# Mutating a minibinder against a DUF6883 domain-containing protein

The target is a bacterial DUF6883 domain-containing protein: MLIPYSENAVVDIRKLRDYCLNLEHNDGKHKARLFLSILGMSADDAEALRQILLEVVKSQEAQLGRLDDFGQRYTLDFTMEWQDKKATLRSGWIIEACSNIPKLTTCYPLS

The starting minibinder is: FSEAERMLRRIEELKRQLEEAKRRREAAGGKGVKSELTGMTPHEQREDELQAMIALAQLEFRRFMKANQ

A model of the two together, with the target as the first chain:
Amino acid sequence: MLIPYSENAVVDIRKLRDYCLNLEHNDGKHKARLFLSILGMSADDAEALRQILLEVVKSQEAQLGRLDDFGQRYTLDFTMEWQDKKATLRSGWIIEACSNIPKLTTCYPLS
Amino acid sequence: FSEAERMLRRIEELKRQLEEAKRRREAAGGKGVKSELTGMTPHEQREDELQAMIALAQLEFRRFMKANQ
């Protein structure tokens, strides 16, 4: 299933640059190591990754995740190429309660 | 014990920690203050981090095995 309201999706650049791609972030550094090791992608590539995620969320099927008082979650796994390298990435999304805006929560390569 | 065995034990330990983290999140009822940066509660963030750590450990193991085939 596509994530509902996928045309409204938001990817905060700071979530990529300062967390998922940040080798110095206490909780994000393992994701950053995956991005670097599998794709050669670093924090300097955050805007490119943001554009890829915005395209992917509109076109790729996602899996329904947990629903709670904060909202409905989705997991979207997709394949991408970067600098002649290929990876399957996991992205996490939430539509918050009373919202029509899917927001990226997390992203990292699986393989 | 071999390097491959150490890597597998590390992966196993991380998976055990992930299951423990899931139980703690369920016990907390999924409530908490969401981070402004990530949009996740501390429990969600721990699970998400452990999933990334497992993925990284599995990658390192696969590369080690390939290099030593």
């Amino acid at each position: 299933m596509l994530i509902p309201y996928s045309e409204n999706a938001v990817v905060d650049i700071r979530k990529l640059r300062d967390y998922c791609l940040n080798l110095e972030h206490n909780d994000g550094k393992h994701k950053a190591r995956l991005f670097l090791s599998i794709l050669g992608m670093s924090a300097d590539d955050a805007e490119a990754l943001r554009q890829i995620l915005l395209e992917v969320v509109k076109s790729q099927e996602a899996q329904l995740g947990r629903l709670d008082d904060f909202g409905q979650r989705y997991t979207l796994d997709f394949t991408m190429e970067w600098q002649d390298k290929k990876a399957t990435l996991r992205s996490g999304w939430i539509i918050e309660a009373c919202s029509n805006i899917p927001k990226l929560t997390t992203c990292y390569p699986l393989s | 014990f071999s390097e491959a065995e150490r890597m597998l034990r590390r992966i196993e330990e991380l998976k055990r920690q992930l299951e423990e983290a899931k139980r703690r999140r369920e016990a907390a009822g999924g409530k908490g203050v969401k981070s402004e940066l990530t949009g996740m509660t501390p429990h969600e963030q721990r699970e998400d981090e452990l999933q990334a750590m497992i993925a990284l450990a599995q990658l390192e193991f696969r590369r080690f095995m390939k290099a030593n085939q």

Structures and outcomes alike are computed here, so a prediction, not an experiment, settles each answer.

Step 1. Suppose the binder carries E26A/Q51K. Would it bind more poorly? No, it is predicted to bind about as well, and the parent sequence, our best so far, stays. Position 26, in the binder's first helix, has no steady target contact before or after. In the second helix, Q51 hydrogen-bonds to target Y108, which lysine only grazes, so that bond appears dispensable.

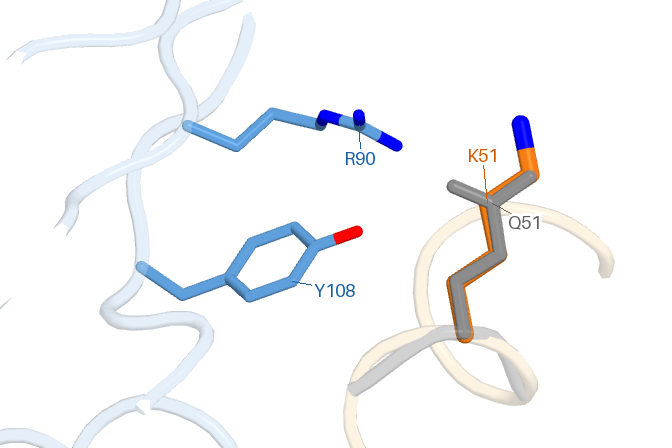
Q51K near target R90 and Y108, with the old side chain gray, the new one orange and target residues blue. Each close-up shows one of several predicted models, with close polar atoms joined by dashes; the text follows the consensus of the predictions, so the two can differ.

Step 2. Does G30Y/E44R improve binding? No, the prediction is a large regression. Binder loop position 30 hardly meets the target either way. E44, in the second helix, forms salt bridges with target R66 and R73. Arginine pairs with target D68 instead, but brings positive charge to those two arginines, probably the greater problem.

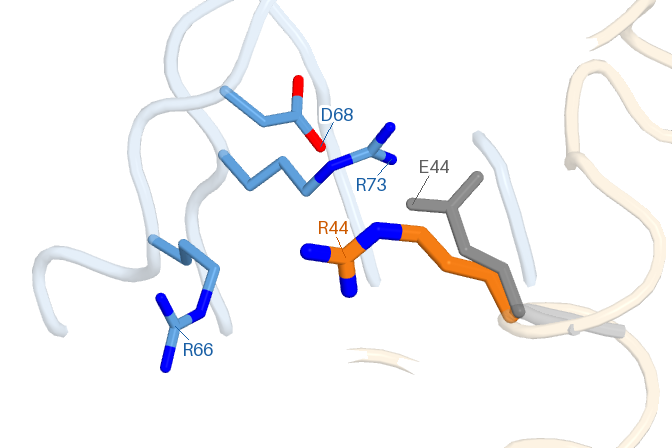
E44R among target R66, D68 and R73.

Step 3. What does R25E/L56F do to affinity? Predicted affinity decreases. In the first helix, E25 turns a repulsion with target R66 into a salt bridge. In the second, L56 rests against target H30, R33 and L34, while phenylalanine loses H30. A poorly fitting ring may outweigh the improved charge pairing, though neither mutation is tested alone.

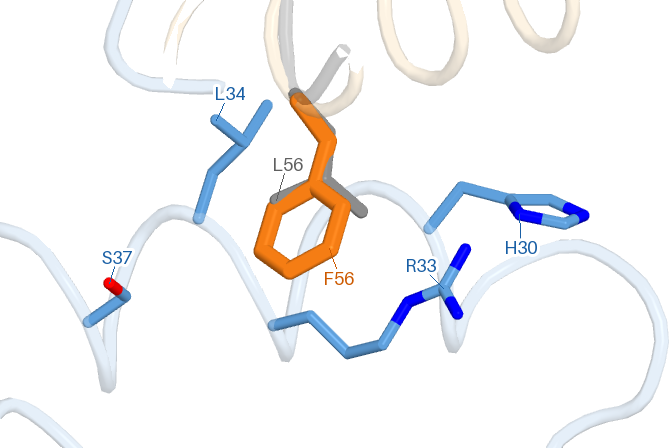
L56F beside target H30, R33, L34 and S37.

Step 4. After E49N/L56D, does the binder hold the target more or less avidly? Far less avidly, by prediction. N49 removes a negative charge beside target D27, which looks harmless. D56 gains a salt bridge to target R33 but loses H30 and puts a carboxylate against the nonpolar L34, a likely source of the penalty.

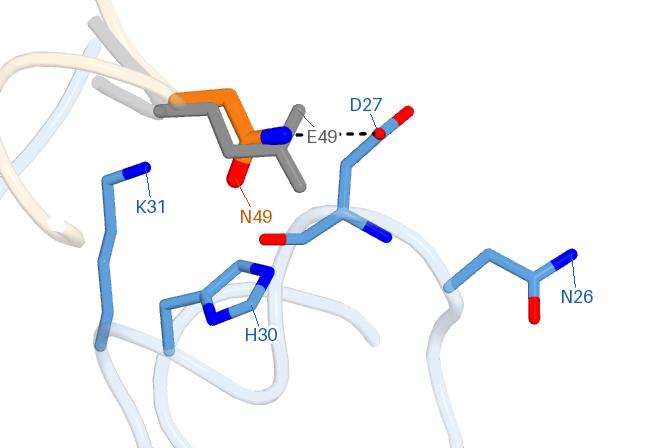
E49N beside target N26, D27, H30 and K31.

Step 5. G30I/D48R would impair recognition of the target: true? True, modelled recognition is severely impaired. I30 makes no lasting contact. Binder D48, in the second helix, hydrogen-bonds to target Y19 and T106 and pairs with K31. The longer, positive arginine loses all of this and meets target D44 in a different binding pose, suggesting that D48 anchors the original one.

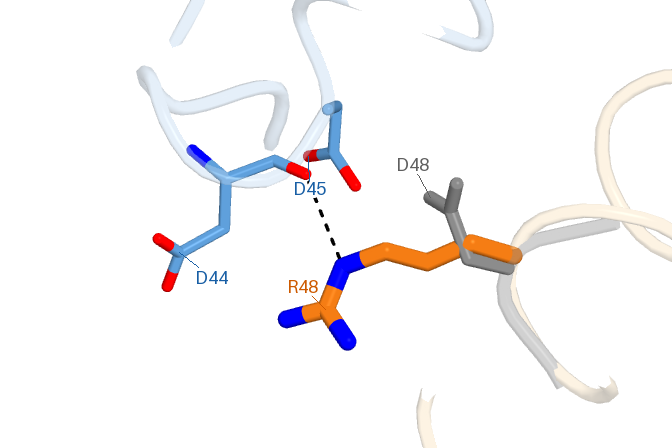
D48R near target D44 and D45, with the old binder laid onto the new pose.

Step 6. How would you characterise the impact of A52L/M53S on the bound state? It is predicted to be greatly destabilised. In the parent sequence, A52 sits against target K31 and Y108, and M53 against H30. The variant cannot be placed reliably, so its contacts are unknown. Leucine may crowd a tight spot, serine may be too short to cover the histidine, or both.

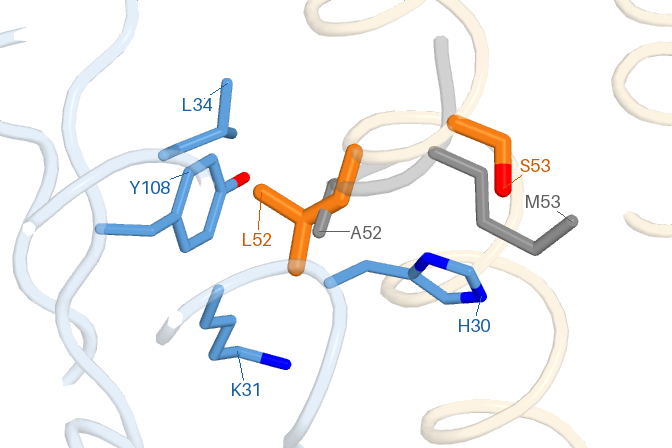
A52L/M53S with target H30, K31, L34 and Y108.

Step 7. Suppose we introduce G39D/E49K. Would this make a poorer binder? No, a better one is predicted, and both mutations enter the parent sequence. In the binder's loop, G39 only brushes target K15, whereas aspartate forms salt bridges with K15 and K103, despite the nearby E96. K49 turns repulsion from target D27 into a salt bridge. Both plausibly help by complementing local charge, and the gain comes although binder Q51 loses its hydrogen bond to target Y108.

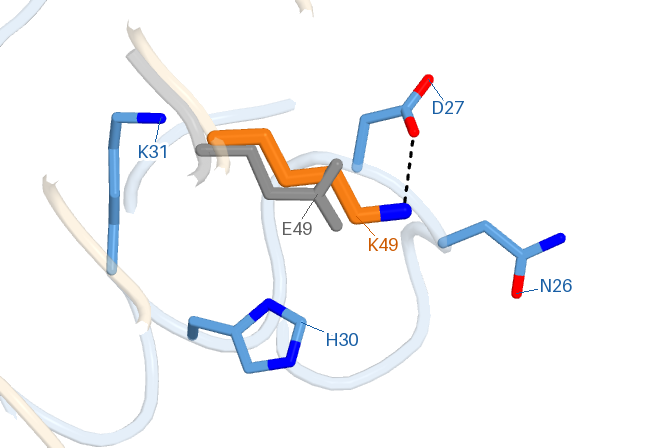
E49K beside target N26, D27, H30 and K31.

Step 8. Is M53L/A55M an improvement? No, computed binding regresses. L53 still touches target H30, and M55 keeps alanine's contacts with target L34 and Y108 while reaching L110. Among other shifts, binder A52 loses its packing against target K31. Perhaps the new side chains nudge the helix out of place, but the contacts give no clear explanation.

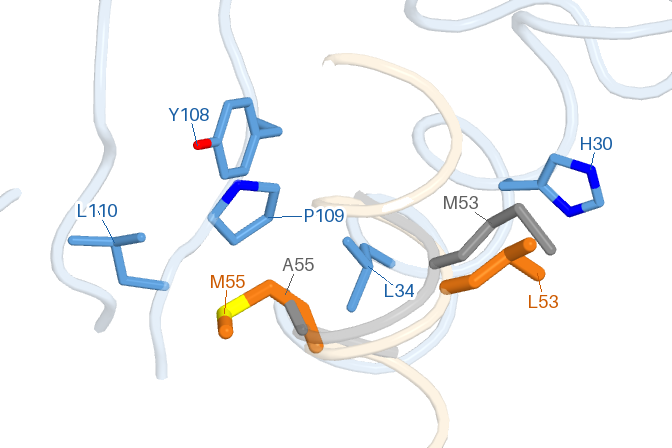
M53L/A55M with target H30, L34, Y108 and L110.

Step 9. How does R25P/G30Q affect affinity? There is no discernible predicted effect, and the parent sequence stays. Proline gives up both R25's packing and its repulsion at target R66, and Q30 finds no steady partner. Binder Q51 regains its bond to target Y108, while binder E44 loses its bridge to R66. These changes may be minor or may cancel.

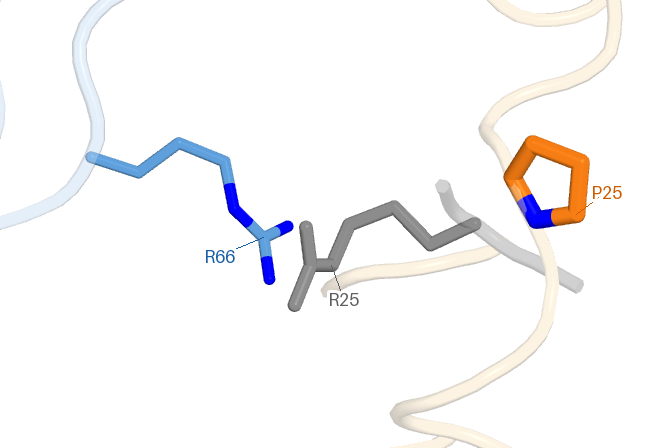
R25P beside target R66.

Step 10. With D39H/Q45M, is binding more or less avid? Apparently neither, as predicted binding is unchanged, and the pair is not kept. H39 trades the salt bridges to target K15 and K103 for packing against K103, and sheds the repulsion from E96. M45 settles against target Y19 and D27, which Q45 only skims in this parent sequence. New packing may make up for lost charge pairs.

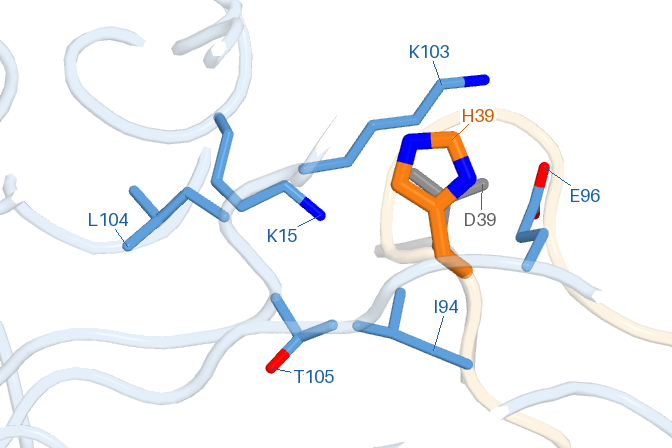
D39H among target K15, E96, K103 and T105.

Step 11. Is it true that T41Y/L56I would impair recognition? Yes, predicted recognition suffers greatly. Binder loop position 41 leans on target F70 with either side chain, while I56 keeps target R33 and L34 but loses H30. Tyrosine's bulk or isoleucine's branching near the backbone could be responsible, though such modest contact changes do not explain the size of the loss.

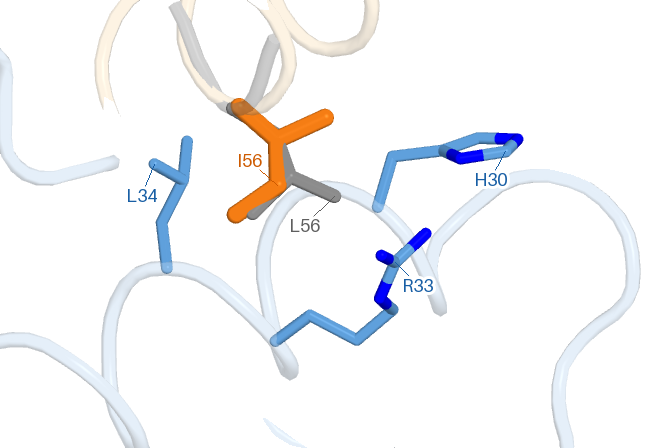
L56I beside target H30, R33 and L34.

Step 12. What becomes of the bound state with R25W/L56D? It is destabilised in the prediction. W25 lies against target R66 and R73, while D56 again gains a bridge to R33 and loses H30. Binder E44 also loses its bridge to target R66, and binder R63 a hydrogen bond to target S37. The shared mutation with step 4 suggests that a salt bridge is a poor substitute for leucine's nonpolar fit.

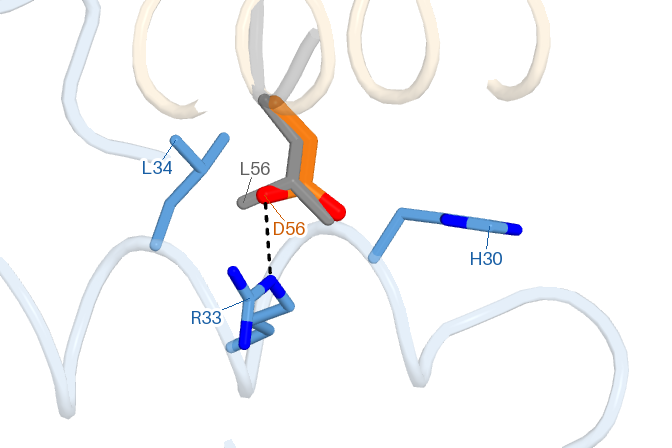
L56D beside target H30, R33 and L34.

Step 13. Suppose Q51K/A52G were present. Would binding be poorer? No, it is predicted to be better, and both mutations join the parent sequence. Position 51 only grazes target Y108 before and after. Glycine gives up alanine's packing against target K31, while binder D48 gains a backbone hydrogen bond with K31 and binder L37 reaches target D18. Removing a methyl group may let the helix sit closer. Step 1, where a pair including Q51K changes little, hints that glycine matters more but does not isolate it.

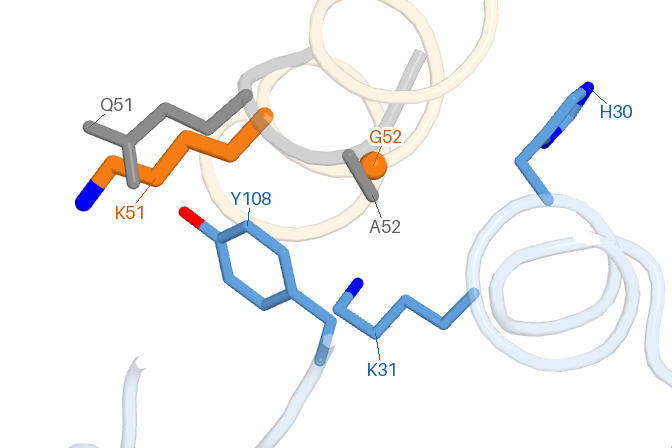
Q51K/A52G with target H30, K31 and Y108.

Step 14. Does E44H/L56F represent an improvement? No, a large regression is predicted, with no trustworthy pose from which to read contacts. Histidine lacks the negative charge that E44 offers target R66 and R73, and phenylalanine replaces the leucine fitted against target H30, R33 and L34. Steps 2 and 3 make both mutations suspect.

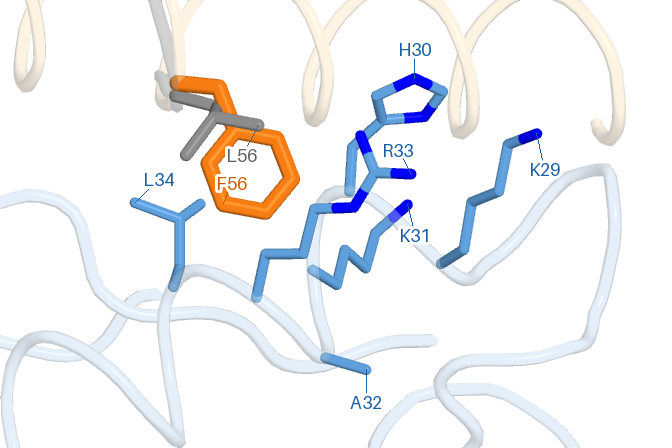
L56F near target H30, R33 and L34, with the variant laid onto the earlier design's pose.

Step 15. What is the effect of K49Y/G52Y on affinity? Computed affinity falls sharply, and the binder's placement is again uncertain. Y49 cannot reproduce lysine's salt bridge with target D27. Y52 puts a large ring where glycine lies close to target H30, K31 and L34, so crowding is plausible, as in step 6.

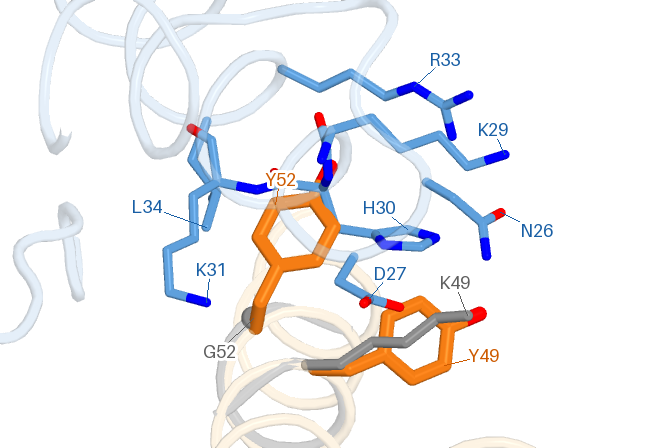
K49Y/G52Y near target D27, H30, K31 and L34, with the variant laid onto the earlier design's pose.

Step 16. After Q45N/M53Y, does the binder bind more or less avidly? Far less avidly, the prediction suggests. Binder Q45 now hydrogen-bonds to target Y19 and rests against Y19 and D27, whereas the shorter asparagine bonds to D27 and loses Y19. Y53 still contacts target H30, but with a rigid ring in place of a flexible chain. Either change could be costly.

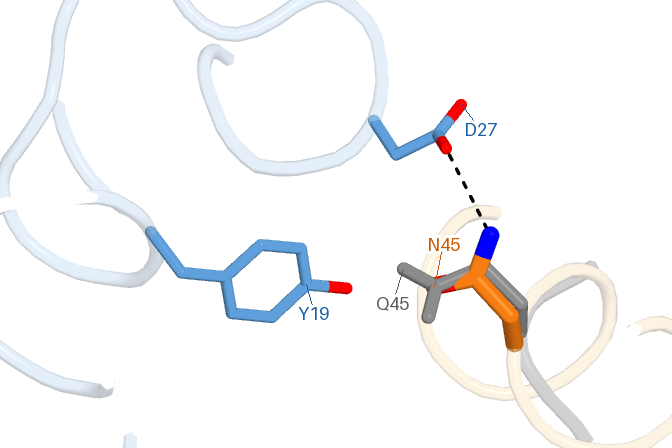
Q45N beside target Y19 and D27.

The best design is therefore that of step 13, which carries G39D/E49K/Q51K/A52G and is predicted to bind far better than the start: FSEAERMLRRIEELKRQLEEAKRRREAAGGKGVKSELTDMTPHEQREDKLKGMIALAQLEFRRFMKANQ

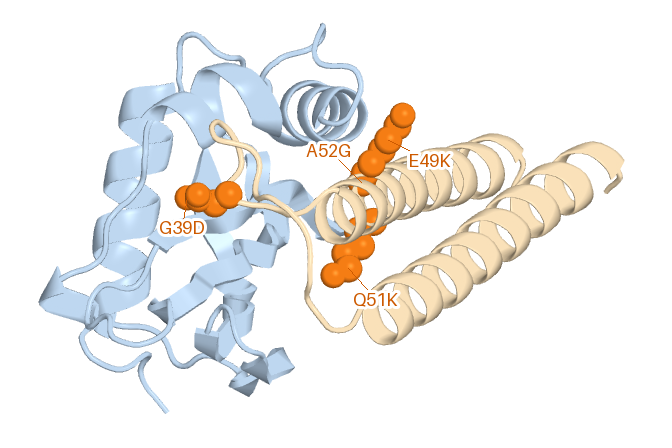
The final complex, with the target pale blue, the binder pale orange and the side chains that differ from the start as orange spheres.

So what does this target want from a binder? Because the mutations come in pairs, each preference is an inference. The predictions favor matched charges: binder E44 facing target R66 and R73, binder D48 engaging target Y19, K31 and T106, and binder K49 opposite target D27. Aspartate at binder position 39 suits target K15 and K103, although histidine does about as well when accompanied by M45.

They also favor a close fit along the binder's second helix: a side chain at 45 long enough to reach target Y19, glycine or alanine at 52, methionine at 53 against target H30, alanine at 55, and leucine at 56 against target H30, R33 and L34. Binder positions 25, 26, 30 and 51 appear more tolerant. The changes to avoid, on these predictions, are replacing the acids at 44 and 48, adding bulk at 52, and exchanging M53 or L56, even when the replacement offers a new salt bridge.